Interviewer: Our nanobody covers a patch of helices, strands and loops on a bacterial pathogenicity island protein, where hydrophobic and charged side chains sit together.

The target sequence is: MTIIELERELLHLGISSDLYSIMTGGLPNEKLCIVKDDKWQVYYSERGKKSGLKIFETETEACEYFLCKVKRYATK

The starting binder is: EVQLVESGGGLVQPGRSLTLSCAASGFTFSISEMGWYRQAPGKQRELVAAILFGFTRYADSVKGRFTISRDNAKNSIYLQMNSLRPEDTALYYCAANDFDDDPYYWGQGTQVTVSS

Computed backbone of the complex, before any changes:
């Protein structure tokens, strides 16, 4: 699974786009983030901090981890 | 040691509102899935609402009437229950699921009774 495929799947499932950030990085308020910065990172950004930071060697691992966390919150 | 302590239950008339609270400790609250479950006498425990980060989901029977919320600074979740009905009568449990592994952790429950 690629980042482009992940974005497509999140839109298809109706996952609220206000609650995640794809490939922007940084410390946005109250968003689940995925970014490649040296390695692939998935983390929750809140109050200027990264919480639950997971690091992956591959795009596929990071995207699958991200989707696994939120897919039960599909509206469609 | 994981602890979940519910509060806010009581006896209310149909059409009224209640707010349940759950104070949590002993795990990384901000990244855990938290939820409210309920069990009426003679029935199986059922999901009412869950929250993971800012994502929320609800049982169909409570959509539009109940709202789950989370305050990470207070390590707490809340359930705002509006337009209460007699069929909402149950013991309400706070629950948490570790993001990386099972099991679910459960509170002792708080009783909600909706009756005339």
């Amino acid at each position: 699974m690629t980042i482009i495929e992940l974005e497509r799947e999140l839109l298809h499932l109706g996952i609220s786009s206000d609650l995640y950030s794809i490939m922007t990085g940084g410390l946005p308020n109250e968003k689940l983030c995925i970014v490649k910065d040296d390695k692939w990172q998935v983390y929750y950004s809140e109050r200027g901090k990264k919480s639950g930071l997971k690091i992956f060697e591959t795009e596929t691992e990071a995207c699958e981890y991200f989707l696994c966390k939120v897919k039960r919150y599909a509206t469609k | 040691e994981v602890q979940l302590v519910e509060s806010g239950g009581g006896l209310v008339q149909p059409g009224r509102s209640l707010t349940l609270s759950c104070a949590a400790s002993g795990f990384t609250f901000s990244i855990s899935e938290m939820g409210w479950y309920r069990q009426a006498p003679g029935k199986q425990r059922e999901l009412v609402a869950a929250i993971l980060f800012g994502f929320t989901r609800y049982a169909d029977s409570v959509k539009g009437r109940f709202t789950i919320s989370r305050d990470n600074a207070k390590n707490s979740i809340y359930l705002q229950m509006n337009s209460l009905r007699p069929e909402d009568t149950a013991l309400y449990y706070c629950a948490a699921n570790d993001f990386d592994d099972d099991p679910y952790y459960w509170g002792q429950g708080t009783q909600v009774t909706v009756s005339s």

How are candidates judged?

Designer: Each is compared with the baseline, the best design so far. The structures, and every verdict on binding, are computed rather than measured.

Interviewer: Is F99E with D101P, in CDR3, deleterious to binding?

Designer: No, the pair is predicted to be advantageous and enters the baseline. Binder Phe99 rests against target Tyr65 and Lys69, with a backbone hydrogen bond to the latter. Glu99 has no steady contact, nor does position 101 before or after. The contacts don't explain the gain, and neither mutation can be credited alone.

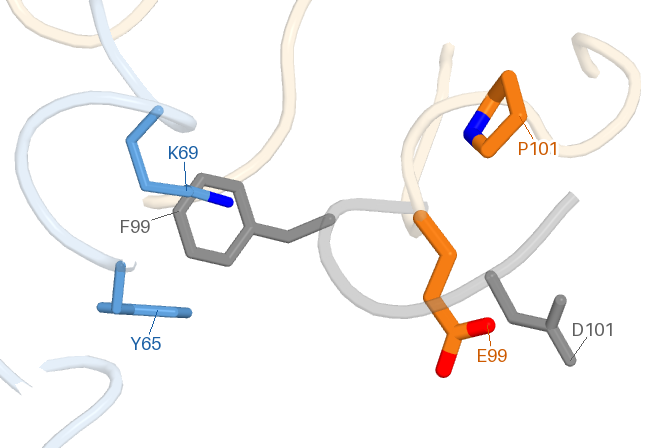
F99E and D101P with target Tyr65 and Lys69, showing old side chains in gray, new in orange and target residues in blue. Here and below, any dashes link polar atoms that lie close in one sampled model; the discussion ignores those that don't recur across predictions.

Interviewer: Following F55L in CDR2, how does the candidate compare?

Designer: It is predicted to bind worse. Binder Phe55 lies against target Ile15, Leu19, Val70 and Tyr73, and the smaller leucine loses Ile15. New polar contacts elsewhere apparently don't compensate for covering less of this hydrophobic patch.

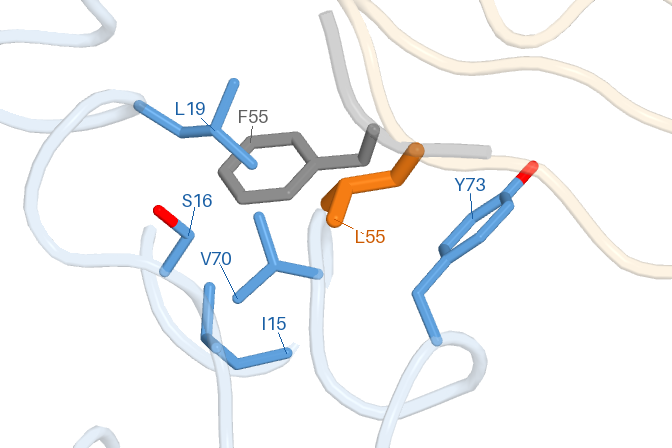
F55L with target Ile15, Ser16, Leu19, Val70 and Tyr73.

Interviewer: After I51F in CDR2 and Y104G in CDR3, does the binder attach better?

Designer: No, far less well in the prediction. Binder Ile51 only grazes target Tyr73, and binder Tyr104 grazes target Arg72. The candidate cannot be placed reliably, so contacts offer no explanation; the nanobody's own packing may be disturbed.

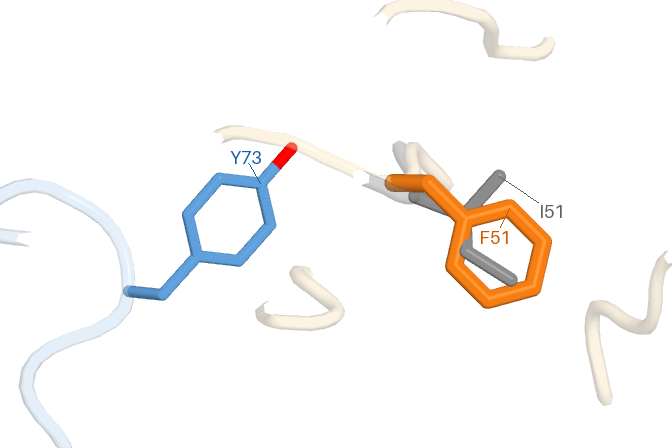
I51F overlaid on the baseline pose, beside target Tyr73.

Interviewer: Would it bind better or worse after G54S with F55L, in CDR2?

Designer: Far worse, by the computation, with no dependable binding position. Binder Gly54 sits at the edge of target Leu19 and Tyr44. F55L alone costs less, so serine probably adds harm, perhaps by restricting the loop's backbone.

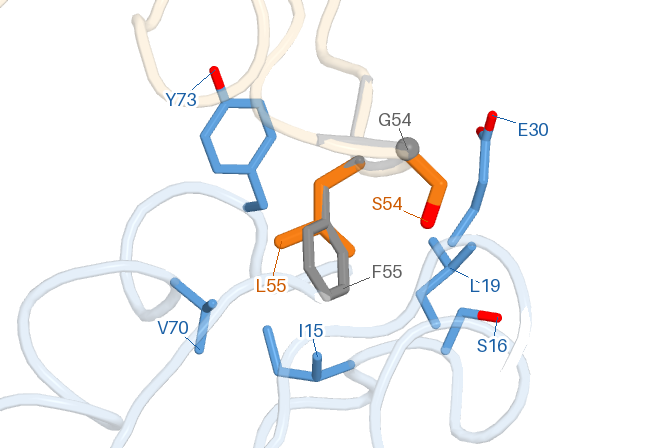
G54S and F55L overlaid on the baseline pose, near target Ile15, Leu19, Glu30 and Tyr73.

Interviewer: Quick check on E33Y in CDR1 with R57W in CDR2: gain, loss or wash?

Designer: A large predicted loss. Binder Glu33 forms a salt bridge with target Arg72 and a hydrogen bond to Tyr73, and binder Arg57 leans on both. The bulky aromatics remove that charge pairing and may crowd the site, but the new placement is uncertain and their effects are inseparable.

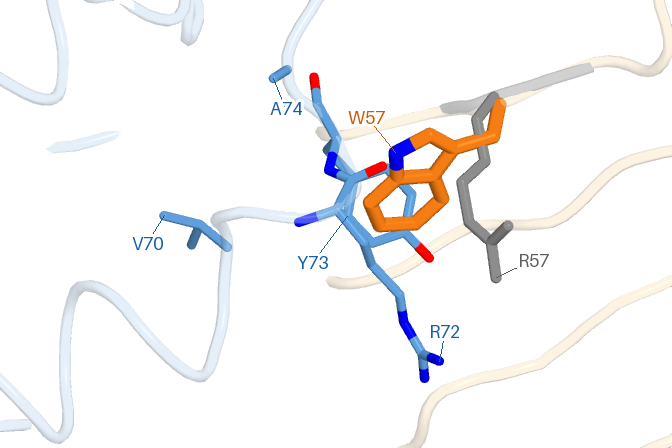
R57W overlaid on the baseline pose, with target Val70, Arg72, Tyr73 and Ala74.

Interviewer: Is L52D with F53L, in CDR2, deleterious?

Designer: Yes, the prediction is much worse, and no convincing complex emerges. Binder Leu52 holds target Tyr73 through packing and a backbone hydrogen bond, while binder Phe53 covers target Leu32 and Tyr44. Adding charge and removing a ring could each spoil this largely hydrophobic fit.

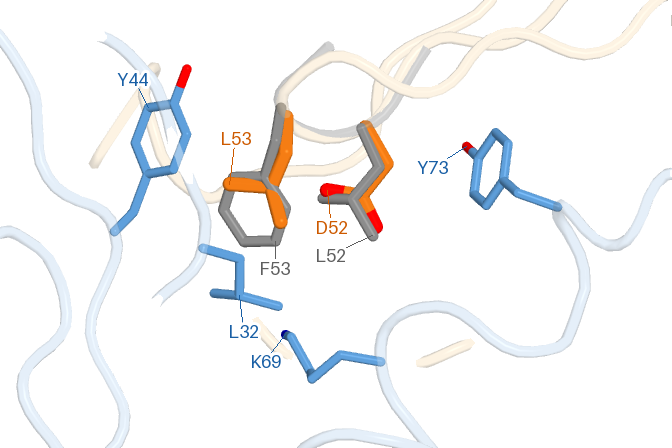
L52D and F53L overlaid on the baseline pose, with target Leu32, Tyr44, Lys69 and Tyr73.

Interviewer: Following I31T in CDR1 and G54H in CDR2, how does it compare?

Designer: It is expected to bind far worse. Binder Ile31 lies over target Ser51 and Gly52. Threonine offers less hydrophobic surface, and histidine adds bulk where glycine has none. Without a trustworthy structure, either could be responsible.

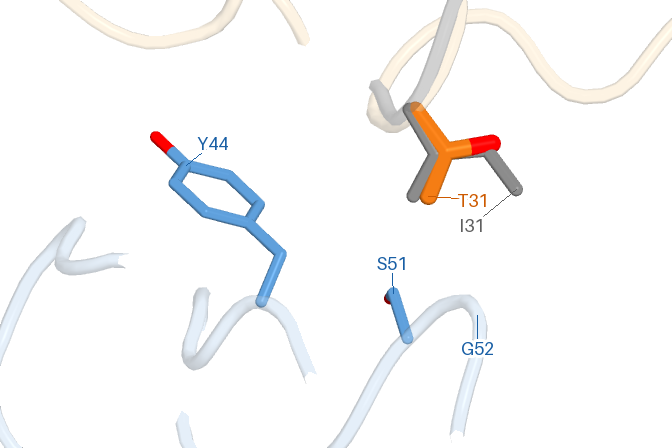
I31T overlaid on the baseline pose, with target Tyr44, Ser51 and Gly52.

Interviewer: Does it attach better after I31D alone?

Designer: No, predicted attachment is far poorer. Binder Asp31 gains a salt bridge with target Lys54 and a backbone hydrogen bond to Lys69, but gives up isoleucine's packing. Binder Ser30 also loses its hydrogen bond to target Glu46, and binder Phe55 leaves target Ile15. The interface seems to shift, costing more than the new contacts repay.

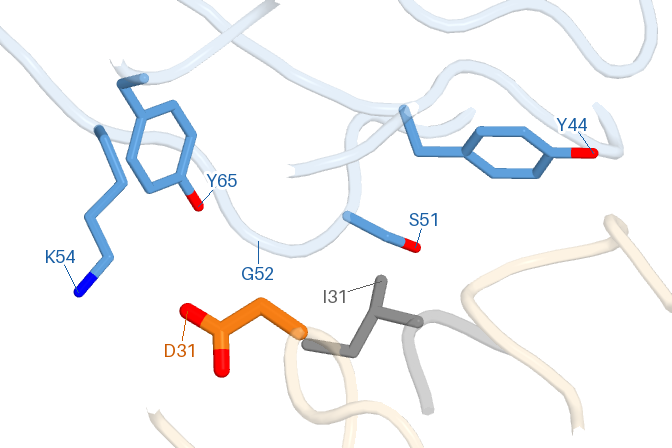
I31D with target Tyr44, Ser51, Gly52, Lys54 and Tyr65.

Interviewer: Better or worse after L52E?

Designer: Far worse, the prediction says, with no reliable placement. Both candidates with an acid at binder position 52 fare badly, suggesting that the ring of target Tyr73 prefers a nonpolar neighbor here.

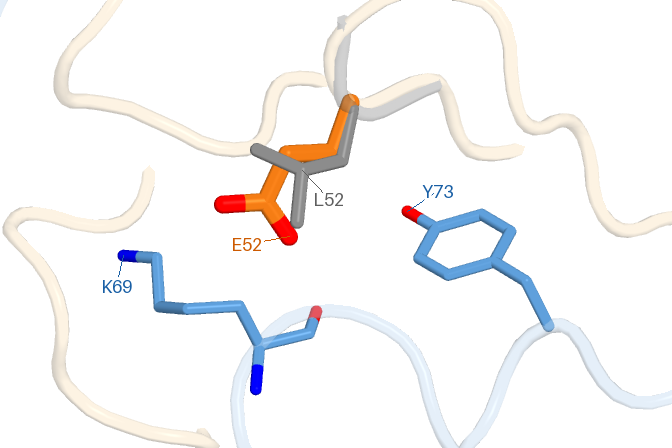
L52E overlaid on the baseline pose, with target Lys69 and Tyr73.

Interviewer: And I51T: gain, loss or wash?

Designer: A predicted gain, so it joins F99E and D101P in the baseline. Like isoleucine, binder Thr51 only brushes target Tyr73, leaving the improvement unexplained by contacts. A smaller side chain might let CDR2 settle more favorably.

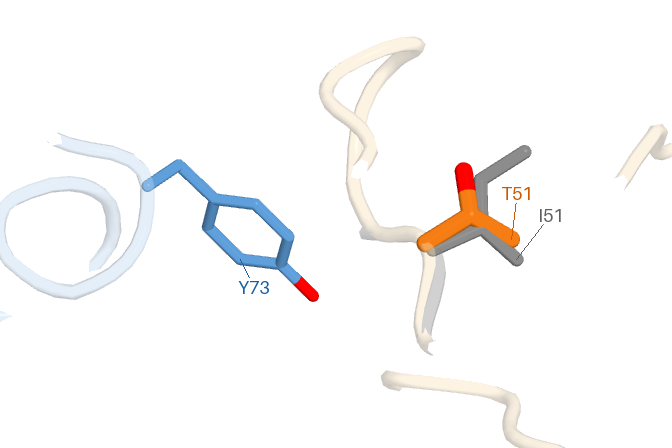
I51T beside target Tyr73.

Interviewer: Is T56M, in CDR2, deleterious?

Designer: No, it is predicted to be about neutral. Either side chain hardly reaches target Tyr73, which may be why the swap matters little. The baseline keeps Thr56.

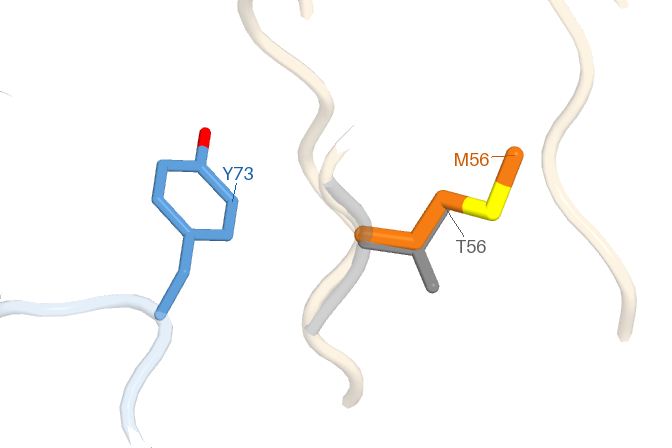
T56M beside target Tyr73.

Interviewer: Following E33Q with T51L, how does the candidate compare?

Designer: Its computed binding is far worse, and its position uncertain. Glutamine lacks the charge that pairs binder Glu33 with target Arg72, while leucine restores bulk at binder position 51. Both are plausible causes, but neither is isolated.

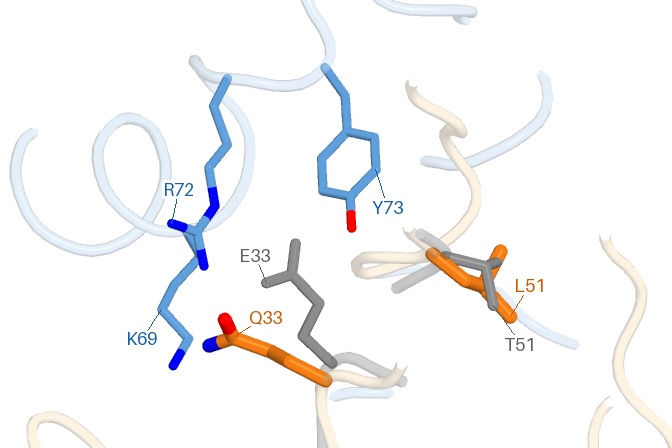
E33Q and T51L overlaid on the baseline pose, with target Lys69, Arg72 and Tyr73.

Interviewer: Does the binder attach better after R57H?

Designer: No, it is expected to attach less well. Binder Arg57 sits close to the like-charged target Arg72, yet packs against it and Tyr73. Histidine keeps only the tyrosine contact. Binder Phe53 also loses target Lys69, and binder Asp100 its salt bridge with target Arg72. Those losses seem to outweigh any relief from repulsion.

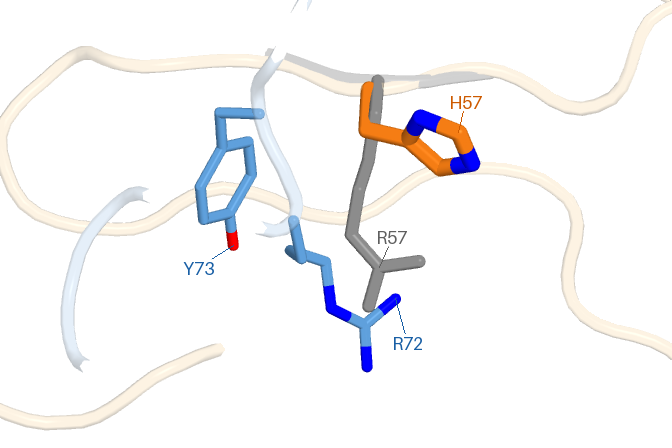
R57H with target Arg72 and Tyr73.

Interviewer: Would it bind better or worse after F55W?

Designer: Worse, as modelled. The larger ring reaches target Tyr20 and Leu32 but loses Ser16, and binder Asp100 no longer pairs with target Arg72. Shape appears to matter more here than reach.

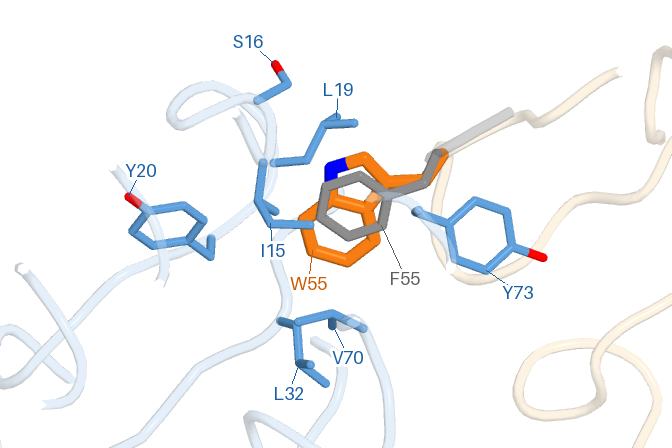
F55W with target Ile15, Ser16, Leu19, Tyr20, Leu32, Val70 and Tyr73.

Interviewer: Quick check on G54V: gain, loss or wash?

Designer: A large predicted loss. Binder Val54 merely skims target Glu30 and Tyr44, but CDR1 is disturbed. Binder Ser30 loses target Glu46, and binder Ile31 loses target Ser51 while gaining a backbone hydrogen bond to Lys69. Every candidate replacing this glycine suffers, suggesting the loop needs its small size or backbone freedom.

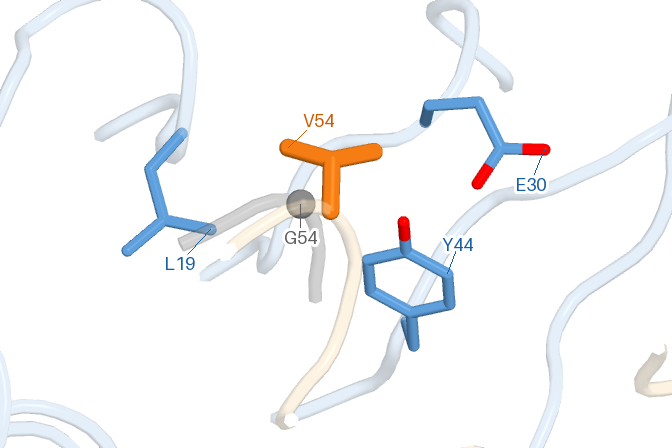
G54V with target Leu19, Glu30 and Tyr44.

Interviewer: Is F55Y deleterious?

Designer: No, it is predicted to be advantageous and is kept. Binder Tyr55 preserves phenylalanine's contacts with target Ile15, Ser16, Leu19, Val70 and Tyr73, and adds a hydrogen bond to the Ser16 backbone, presumably through its hydroxyl. Keeping the fit while adding that bond probably explains the gain. Elsewhere, binder Glu99 gains a salt bridge with target Lys54, while binder Asp100 loses its bridge to target Arg72.

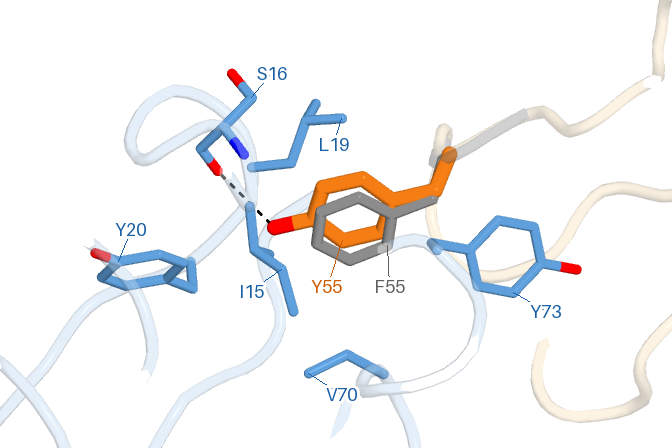
F55Y with target Ile15, Ser16, Leu19, Tyr20, Val70 and Tyr73.

Interviewer: Which design is best overall?

Designer: The one carrying I51T, F55Y, F99E and D101P. It is predicted to bind far better than the start, with a confidently modelled interface.

Its sequence is: EVQLVESGGGLVQPGRSLTLSCAASGFTFSISEMGWYRQAPGKQRELVAATLFGYTRYADSVKGRFTISRDNAKNSIYLQMNSLRPEDTALYYCAANDEDPDPYYWGQGTQVTVSS

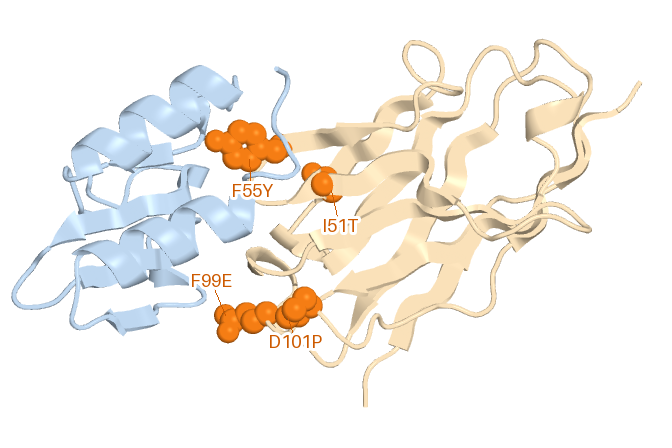
The final complex, with the target pale blue, the binder pale orange and the mutated side chains as orange spheres.

Interviewer: So what does this target want from a binder?

Designer: The predictions favor a CDR2 built around target Tyr73. On the binder, that means threonine at 51 and nonpolar leucine at 52, both making backbone hydrogen bonds to that tyrosine in the final model, plus arginine at 57. Binder Phe53 covers target Leu32, Tyr44 and Lys69, and tyrosine at binder position 55 fits the hydrophobic patch while bonding to target Ser16.

In CDR1, they favor keeping hydrophobic Ile31 over target Ser51 and Gly52, acidic Glu33 against target Arg72, and Ser30 bonded to target Glu46. In CDR3, they favor Glu99 and Pro101 as a pair. They argue against acids at binder positions 31 and 52, histidine at 57, leucine or tryptophan at 55, and replacing the glycine at 54.